# Mutations in an antibody Fv modelled against a Clostridium GTP-binding protein

The target was a GTP-binding protein from an unclassified Clostridium: MESYDIELKDRPAFLAANKMFETFSIDKLRAFSEEEIDKILLSLNQQEYGFIVRAKGIVQLSTKKLVYFDYTPHHYHWEYLETVKITKVTVIGSNLDKKKIVGIFY

The starting Fv, numbered sequentially along each chain: VH: QVQLQQPGTDLVKPGASVKLSCKASGYTYTRYLLHWVKQRPGQGLEWIGNIVLRSGLSNQNEKFKNKATLTVDKSSSTAYMHLSSLTSEDSAVYYCAISTNYNSYWGQGTTLTVSS VL: DIVMTQSQKFMSTSVGDRVSVTCKASQNIYIGVAWYQQKPGQSPKALIYSASSRLSGVPDRFTGSGSGTDFTLTISDVQSEDLTEYFCEQLYSGPYTFGGGTKLEIK

Predicted structure:
Amino acid sequence: MESYDIELKDRPAFLAANKMFETFSIDKLRAFSEEEIDKILLSLNQQEYGFIVRAKGIVQLSTKKLVYFDYTPHHYHWEYLETVKITKVTVIGSNLDKKKIVGIFY
Amino acid sequence: QVQLQQPGTDLVKPGASVKLSCKASGYTYTRYLLHWVKQRPGQGLEWIGNIVLRSGLSNQNEKFKNKATLTVDKSSSTAYMHLSSLTSEDSAVYYCAISTNYNSYWGQGTTLTVSS
Amino acid sequence: DIVMTQSQKFMSTSVGDRVSVTCKASQNIYIGVAWYQQKPGQSPKALIYSASSRLSGVPDRFTGSGSGTDFTLTISDVQSEDLTEYFCEQLYSGPYTFGGGTKLEIK
Repeated sequence: MESYDIELKDRPAFLAANKMFETFSIDKLRAFSEEEIDKILLSLNQQEYGFIVRAKGIVQLSTKKLVYFDYTPHHYHWEYLETVKITKVTVIGSNLDKKKIVGIFY
Repeated sequence: QVQLQQPGTDLVKPGASVKLSCKASGYTYTRYLLHWVKQRPGQGLEWIGNIVLRSGLSNQNEKFKNKATLTVDKSSSTAYMHLSSLTSEDSAVYYCAISTNYNSYWGQGTTLTVSS
Repeated sequence: DIVMTQSQKFMSTSVGDRVSVTCKASQNIYIGVAWYQQKPGQSPKALIYSASSRLSGVPDRFTGSGSGTDFTLTISDVQSEDLTEYFCEQLYSGPYTFGGGTKLEIK
């Protein structure tokens, strides 16, 4: 069973048999402080969210600057963006609690 | 590219304390999470904890909560790990590391020897 | 704590062979595994995150597979520089834990 397509380009060949991941996006985002970004990214490994394999996004700081972040288990980074882009967060993982995850970013 | 500089060796007596350093260089715009890892000779690796270089926010392996204290000096981009009440069990190589989805950067490790 | 077991402490192989290093987690960790290579006297080098995602600069002959509890690092066309030690690590839940390692030796 399963005919999966290429939903997760960074994901391994085991996807050929079964889909292991869910993907969803958050477009309605609040502004953040830099301290909040670090606290949020450090918290994404909590079991209550499910297993987040990757989270990436562009969010706005309280100062109006934009930042890009990229999270995988055990590590993350973020950096200021020089160019204007729309804000969005995309989350990829297994057994995700989407409501709780959205609650972090909304 | 990111580079992590650690002192090569440190020799200390049982019961003393030591402060191991890890200086990050080679980047200016990216905010990273830094990890500390212990490796005893002939044994595997142990995760000690992590710390955010920008803010000093940290998480730590409960096993090390009474042994290791993680701090940062933000002005010098240097992470520190303070090890207290040293015993022979603390003799190990201690690494610091930063990783992204695509790259992994490790210090060369500090070999700590606790000996009378 | 999640225990990562590498039951093969030593494995013999020859240059040009295909060898598989295994790692078993004590519980479901989905794809939350990384693989590391460590040469004597050097720092570990990350090869693979998320079970099968190779890091930059890692040769195609290194492939990772598995999910759940059983994970494999496969080295095809083994080179002499590959005859060293490999560790798995679970990245699913803190505290993060490593396997005990597998040393590849010349046959």

All structures and mutation effects were inferred from computational predictions rather than measured.

## Glutamate in place of heavy-chain Arg31

The first candidate reversed the charge of a CDR-H1 residue resting on target Trp78. Computed binding was essentially unchanged, and arginine stayed. Glutamate kept that contact and formed a backbone hydrogen bond with Trp78, but lay against target Asp38, where repulsion may have offset any gain.

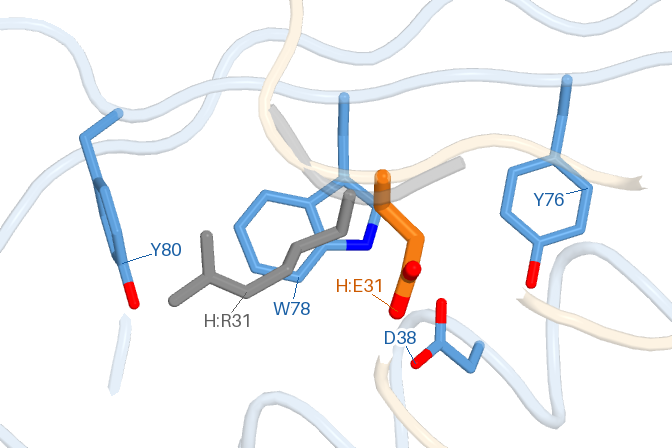
Glutamate (orange) in place of heavy-chain Arg31 (gray), with target Asp38, Tyr76, Trp78 and Tyr80 (blue). Only one of the repeated predictions is pictured each time, with dashes for its possible hydrogen bonds; the discussion ignores those that don't recur across predictions.

## Alanine in place of heavy-chain Val52

This mutation shortened a CDR-H2 side chain that touched target Leu42. It was predicted to stabilize the complex and was carried forward. Alanine sat against target Asp38, which lost its salt bridge with heavy-chain Arg54 but gained a hydrogen bond from heavy-chain Ser55. Removing bulk probably let the loop settle around the aspartate.

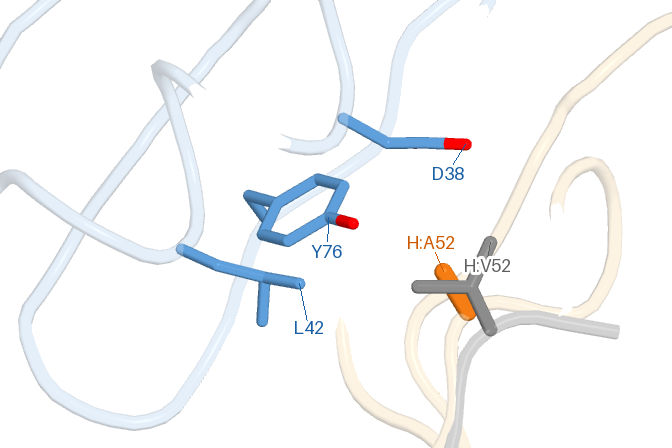
Alanine in place of heavy-chain Val52, with target Asp38, Leu42 and Tyr76.

## Tyrosine in place of heavy-chain Leu33, aspartate in place of heavy-chain Ser55

The CDR-H1 leucine had nestled against target Leu42 and Tyr76, while the serine hydrogen-bonded to target Asp38. The calculation strongly disfavored the pair, which was dropped. No reliable binding geometry emerged. Crowding by tyrosine and repulsion between aspartates were both plausible, but their effects could not be separated.

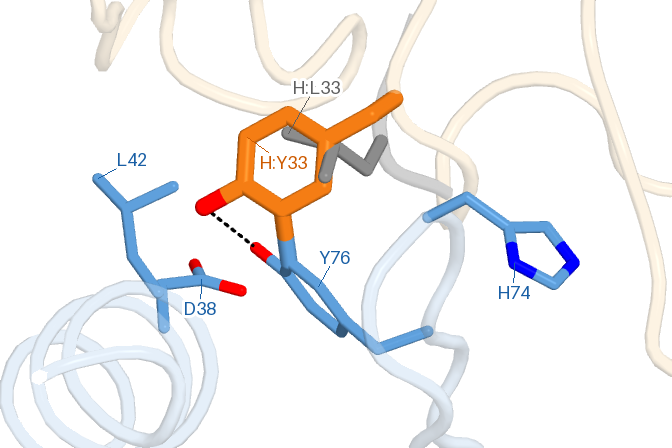
Tyrosine in place of heavy-chain Leu33, with target Asp38, Leu42, His74 and Tyr76.

## Aspartate in place of heavy-chain Tyr102

In the best design so far, this CDR-H3 tyrosine only grazed target Arg11 and Arg54. The aspartate candidate performed about equally in silico and was not kept. It formed a salt bridge with target Arg11, whose attraction may merely have repaid the cost of stripping water from the charges.

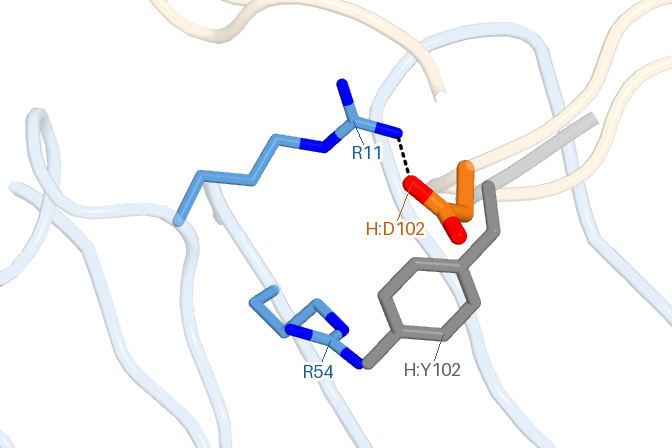
Aspartate in place of heavy-chain Tyr102, with target Arg11 and Arg54.

## Lysine in place of heavy-chain Ser55

A long, positive side chain replaced the CDR-H2 hydroxyl bonded to target Asp38. Computed binding went down sharply, so serine remained. Despite its complementary charge, lysine hardly engaged Asp38, and CDR-H1 lost hydrogen bonds to target Trp78 and Glu79. The site apparently needed a compact hydrogen-bond donor more than an opposite charge.

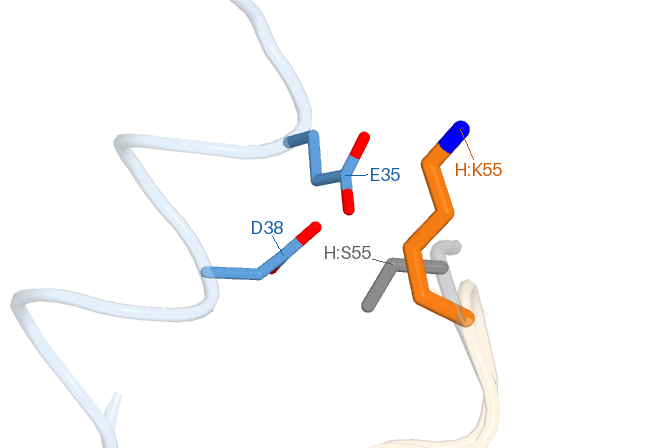
Lysine in place of heavy-chain Ser55, with target Glu35 and Asp38.

## Alanine in place of heavy-chain Ser55

Here the hydroxyl facing target Asp38 was simply removed. The mutation was predicted to impair binding and was discarded. Alanine still touched Asp38, but the hydrogen bonding was gone, suggesting that serine offered more than small size.

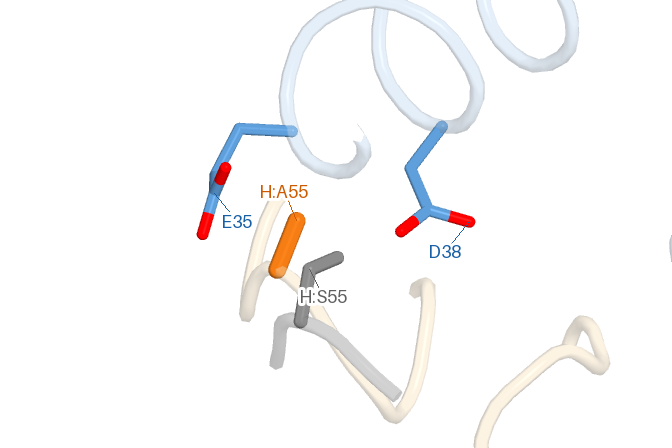
Alanine in place of heavy-chain Ser55, with target Glu35 and Asp38.

## Threonine in place of heavy-chain Ser55, isoleucine in place of heavy-chain Ser99

Both serines gave way to branched residues. The first had bonded to target Asp38; the second, in CDR-H3, had touched target His75. This candidate outperformed the best design so far in silico and succeeded it.

Threonine preserved a hydrogen bond to Asp38 and also contacted target Glu34 and Glu35, while isoleucine lay against His75. Heavy-chain His35 gained a hydrogen bond to His75 as light-chain Tyr49 lost its own, and heavy-chain Tyr29 and Arg31 engaged target Tyr80. Fuller packing with the hydroxyl retained may explain the gain, though neither mutation was tested alone.

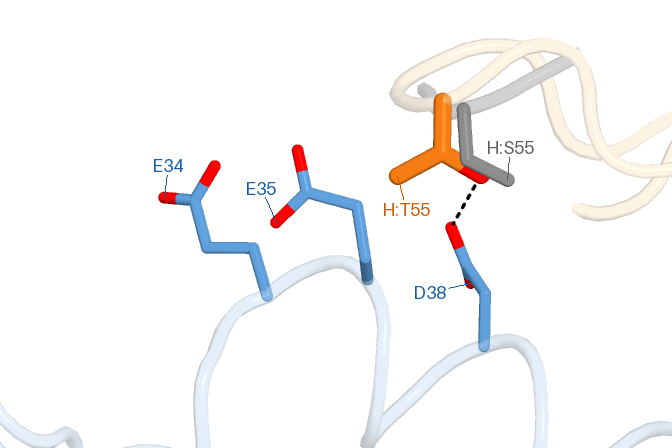
Threonine in place of heavy-chain Ser55, with target Glu34, Glu35 and Asp38.

## Tryptophan in place of heavy-chain Ile99

The new isoleucine beside target His75 was exchanged for a much larger residue. This was predicted to destabilize the complex severely, and isoleucine stayed. Tryptophan leaned on target His74 and made a backbone hydrogen bond with His75, but the antibody shifted, and CDR-H1 lost contacts with target His77, Glu79 and Tyr80. The indole was probably too large for the original arrangement.

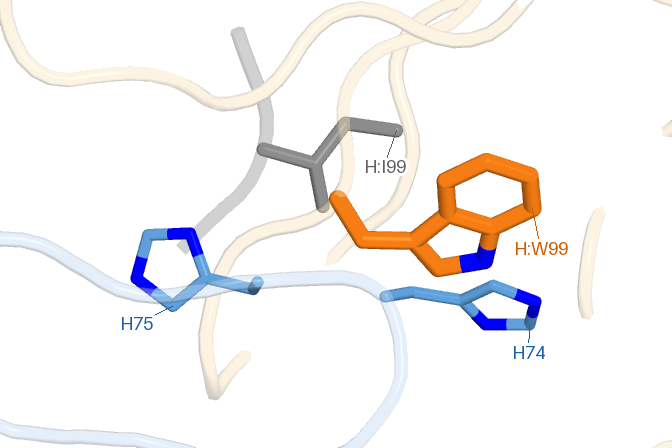
Tryptophan in place of heavy-chain Ile99, with target His74 and His75.

## Tyrosine in place of heavy-chain Thr100

An aromatic ring was introduced where this CDR-H3 threonine met target His77. The candidate underperformed in silico and was set aside. Tyrosine kept the contact, and hydrogen bonds appeared elsewhere, but CDR-H1 lost interactions with target Glu79 and Tyr80. Accommodating the ring may have loosened that loop's fit.

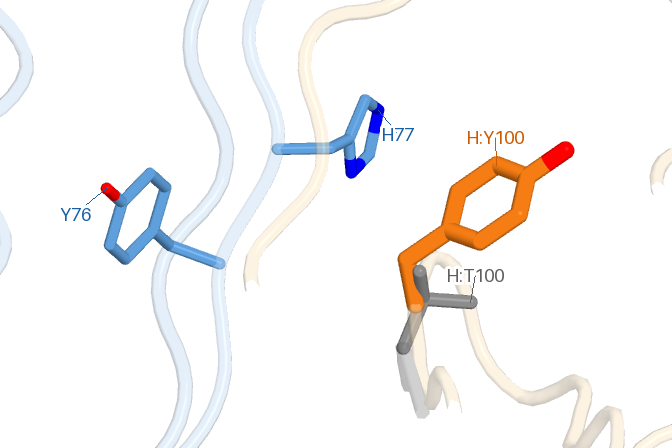
Tyrosine in place of heavy-chain Thr100, with target Tyr76 and His77.

## Phenylalanine in place of heavy-chain Tyr29, glycine in place of heavy-chain Asn101

The tyrosine had bonded backbone to backbone with target Tyr80, while the CDR-H3 asparagine only brushed target Arg54, Asp70, Thr72 and His77. Computed binding fell steeply, and neither mutation was retained. Phenylalanine made no lasting target contact, glycine scarcely reached target Arg11, and CDR-H1 lost packing against target Glu79 and Tyr80. Either mutation might have altered a loop's shape, so the cause remained unresolved.

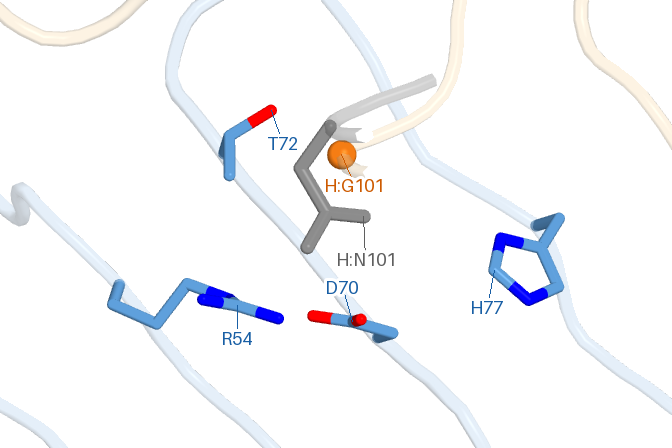
Glycine in place of heavy-chain Asn101, with target Arg54, Asp70, Thr72 and His77.

## Aspartate in place of heavy-chain Arg31

By now this arginine lay against target Trp78 and Tyr80, its backbone bonded to that of Trp78. Aspartate was heavily disfavored by the calculation and was dropped. The backbone bond survived, but the aromatic packing vanished and the carboxylate sat near target Glu79. Since glutamate had been tolerated in the starting design, short reach and charge placement probably mattered more than acidity alone.

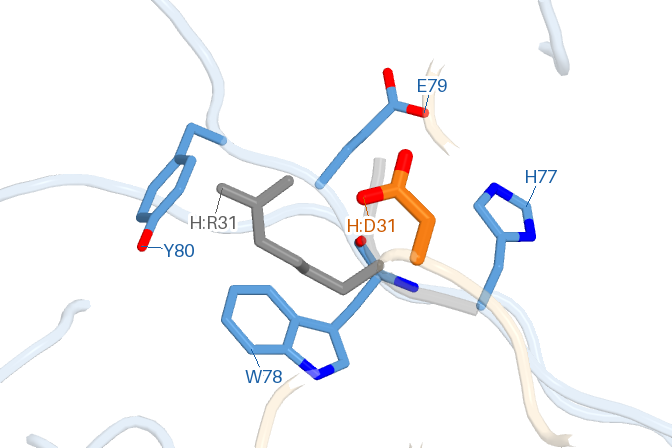
Aspartate in place of heavy-chain Arg31, with target His77, Trp78, Glu79 and Tyr80.

## Serine in place of heavy-chain Thr55, histidine in place of light-chain Tyr96

The threonine had contacted target Glu34, Glu35 and Asp38; the CDR-L3 tyrosine had touched target His74 and hydrogen-bonded to target Asn45. Predicted binding barely moved, and the best design so far stood. Serine kept the Asp38 hydrogen bond and histidine the His74 contact, while their links to Glu34 and Asn45 disappeared. Those links seemed dispensable, although the mutations could have offset each other.

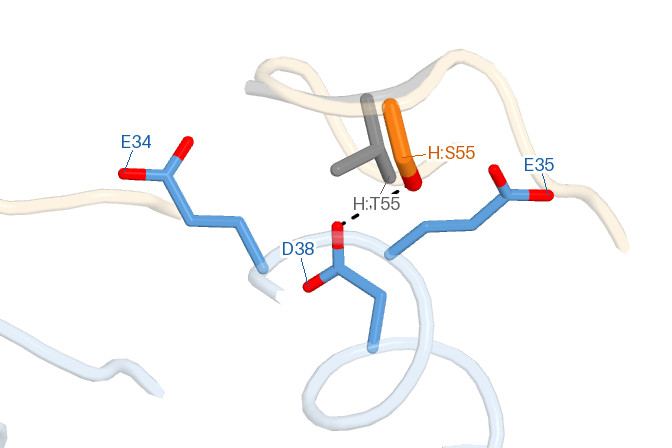
Serine in place of heavy-chain Thr55, with target Glu34, Glu35 and Asp38.

## Phenylalanine in place of light-chain Leu91

This mutation enlarged a CDR-L3 side chain seated against target Pro73 and His74. Computed binding went down, so leucine was retained. Phenylalanine touched the same loop residues, and heavy-chain Tyr102 gained a hydrogen bond to target Asp10. These contacts did not explain the decline.

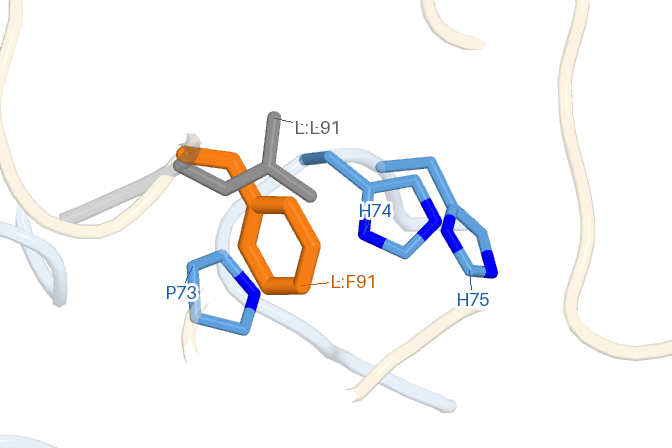
Phenylalanine in place of light-chain Leu91, with target Pro73, His74 and His75.

## Tyrosine in place of heavy-chain Arg31, glycine in place of heavy-chain Asn59

The arginine had spanned target Trp78 and Tyr80, whereas the CDR-H2 asparagine only skimmed target Leu42. The calculation was largely indifferent to the pair, which was not adopted. Tyrosine reproduced arginine's packing and backbone bond, glycine had no stable target contact, and heavy-chain Thr100 lost its hold on target His77. Heavy-chain position 31 again appeared to need packing surface more than positive charge.

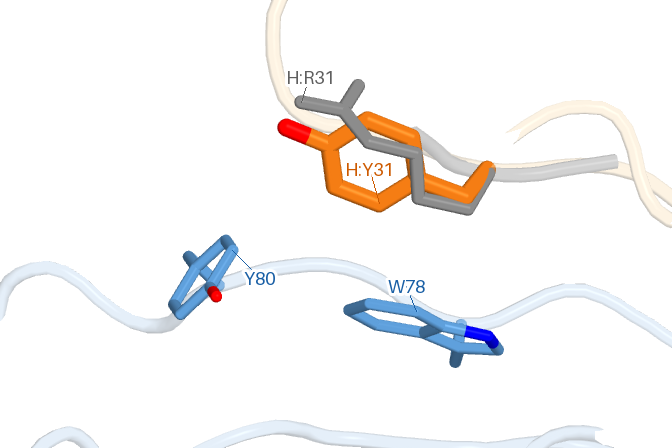
Tyrosine in place of heavy-chain Arg31, with target Trp78 and Tyr80.

## Tyrosine in place of heavy-chain Arg54

This CDR-H2 arginine had rested on target Glu34 and Trp78, forming a salt bridge with the glutamate. With tyrosine, computed binding stayed roughly level, and arginine was kept. The ring touched both partners without the salt bridge, while heavy-chain Arg31 lost its packing on target Tyr80. Surface contact seemed sufficient here.

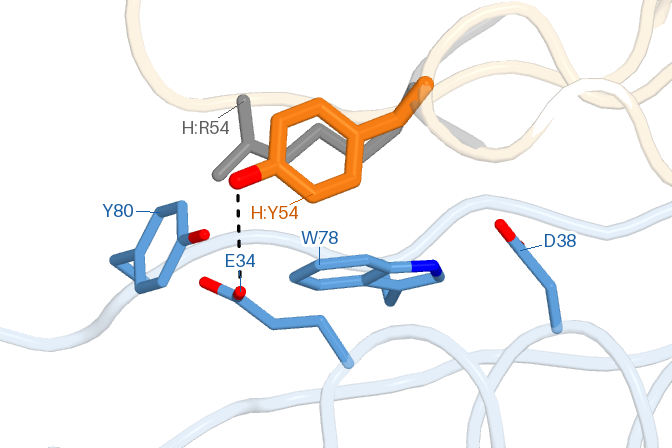
Tyrosine in place of heavy-chain Arg54, with target Glu34, Asp38, Trp78 and Tyr80.

## The final design and the target's preferences

The best design overall carried alanine in place of Val52, threonine in place of Ser55 and isoleucine in place of Ser99, all heavy-chain mutations. It far outperformed the starting Fv in silico, and its interface was predicted with confidence.

Its sequence: VH: QVQLQQPGTDLVKPGASVKLSCKASGYTYTRYLLHWVKQRPGQGLEWIGNIALRTGLSNQNEKFKNKATLTVDKSSSTAYMHLSSLTSEDSAVYYCAIITNYNSYWGQGTTLTVSS VL: DIVMTQSQKFMSTSVGDRVSVTCKASQNIYIGVAWYQQKPGQSPKALIYSASSRLSGVPDRFTGSGSGTDFTLTISDVQSEDLTEYFCEQLYSGPYTFGGGTKLEIK

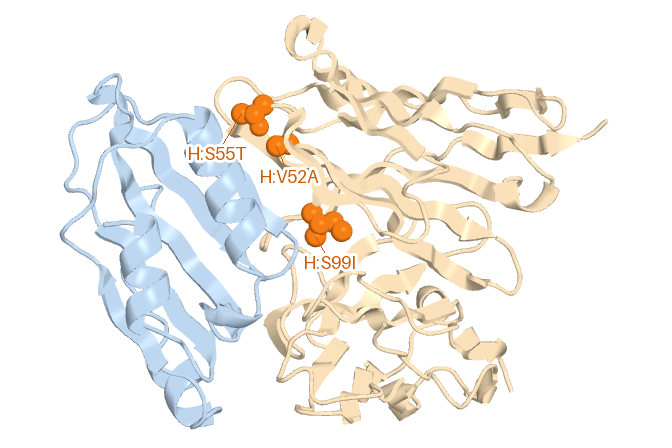
The final complex, with the target pale blue, the binder pale orange and the mutated side chains as orange spheres.

The predictions favored a binder that followed the target from Pro73 to Tyr80 while also holding the helix around Asp38. Along the strand, they favored CDR-H1 backbone bonds to target Trp78 and Tyr80, with a side chain at heavy-chain position 31 long enough to lie against the tryptophan. Near target His74 and His75, medium aliphatic residues suited heavy-chain position 99 and light-chain position 91. At the helix, the preference was for a small residue at heavy-chain position 52, a compact hydroxyl at 55, and arginine or tyrosine at 54. Heavy-chain Leu33, His35 and Trp47 and light-chain Tyr30, Ile31 and Tyr92 also supported the modelled interface, though none was varied alone.

The predictions disfavored removing the hydroxyl at heavy-chain position 55, placing aspartate at heavy-chain position 31, and introducing large aromatics at heavy-chain positions 99 and 100 or light-chain position 91. Close fit and well-placed hydrogen bonds appeared to count for more than salt bridges.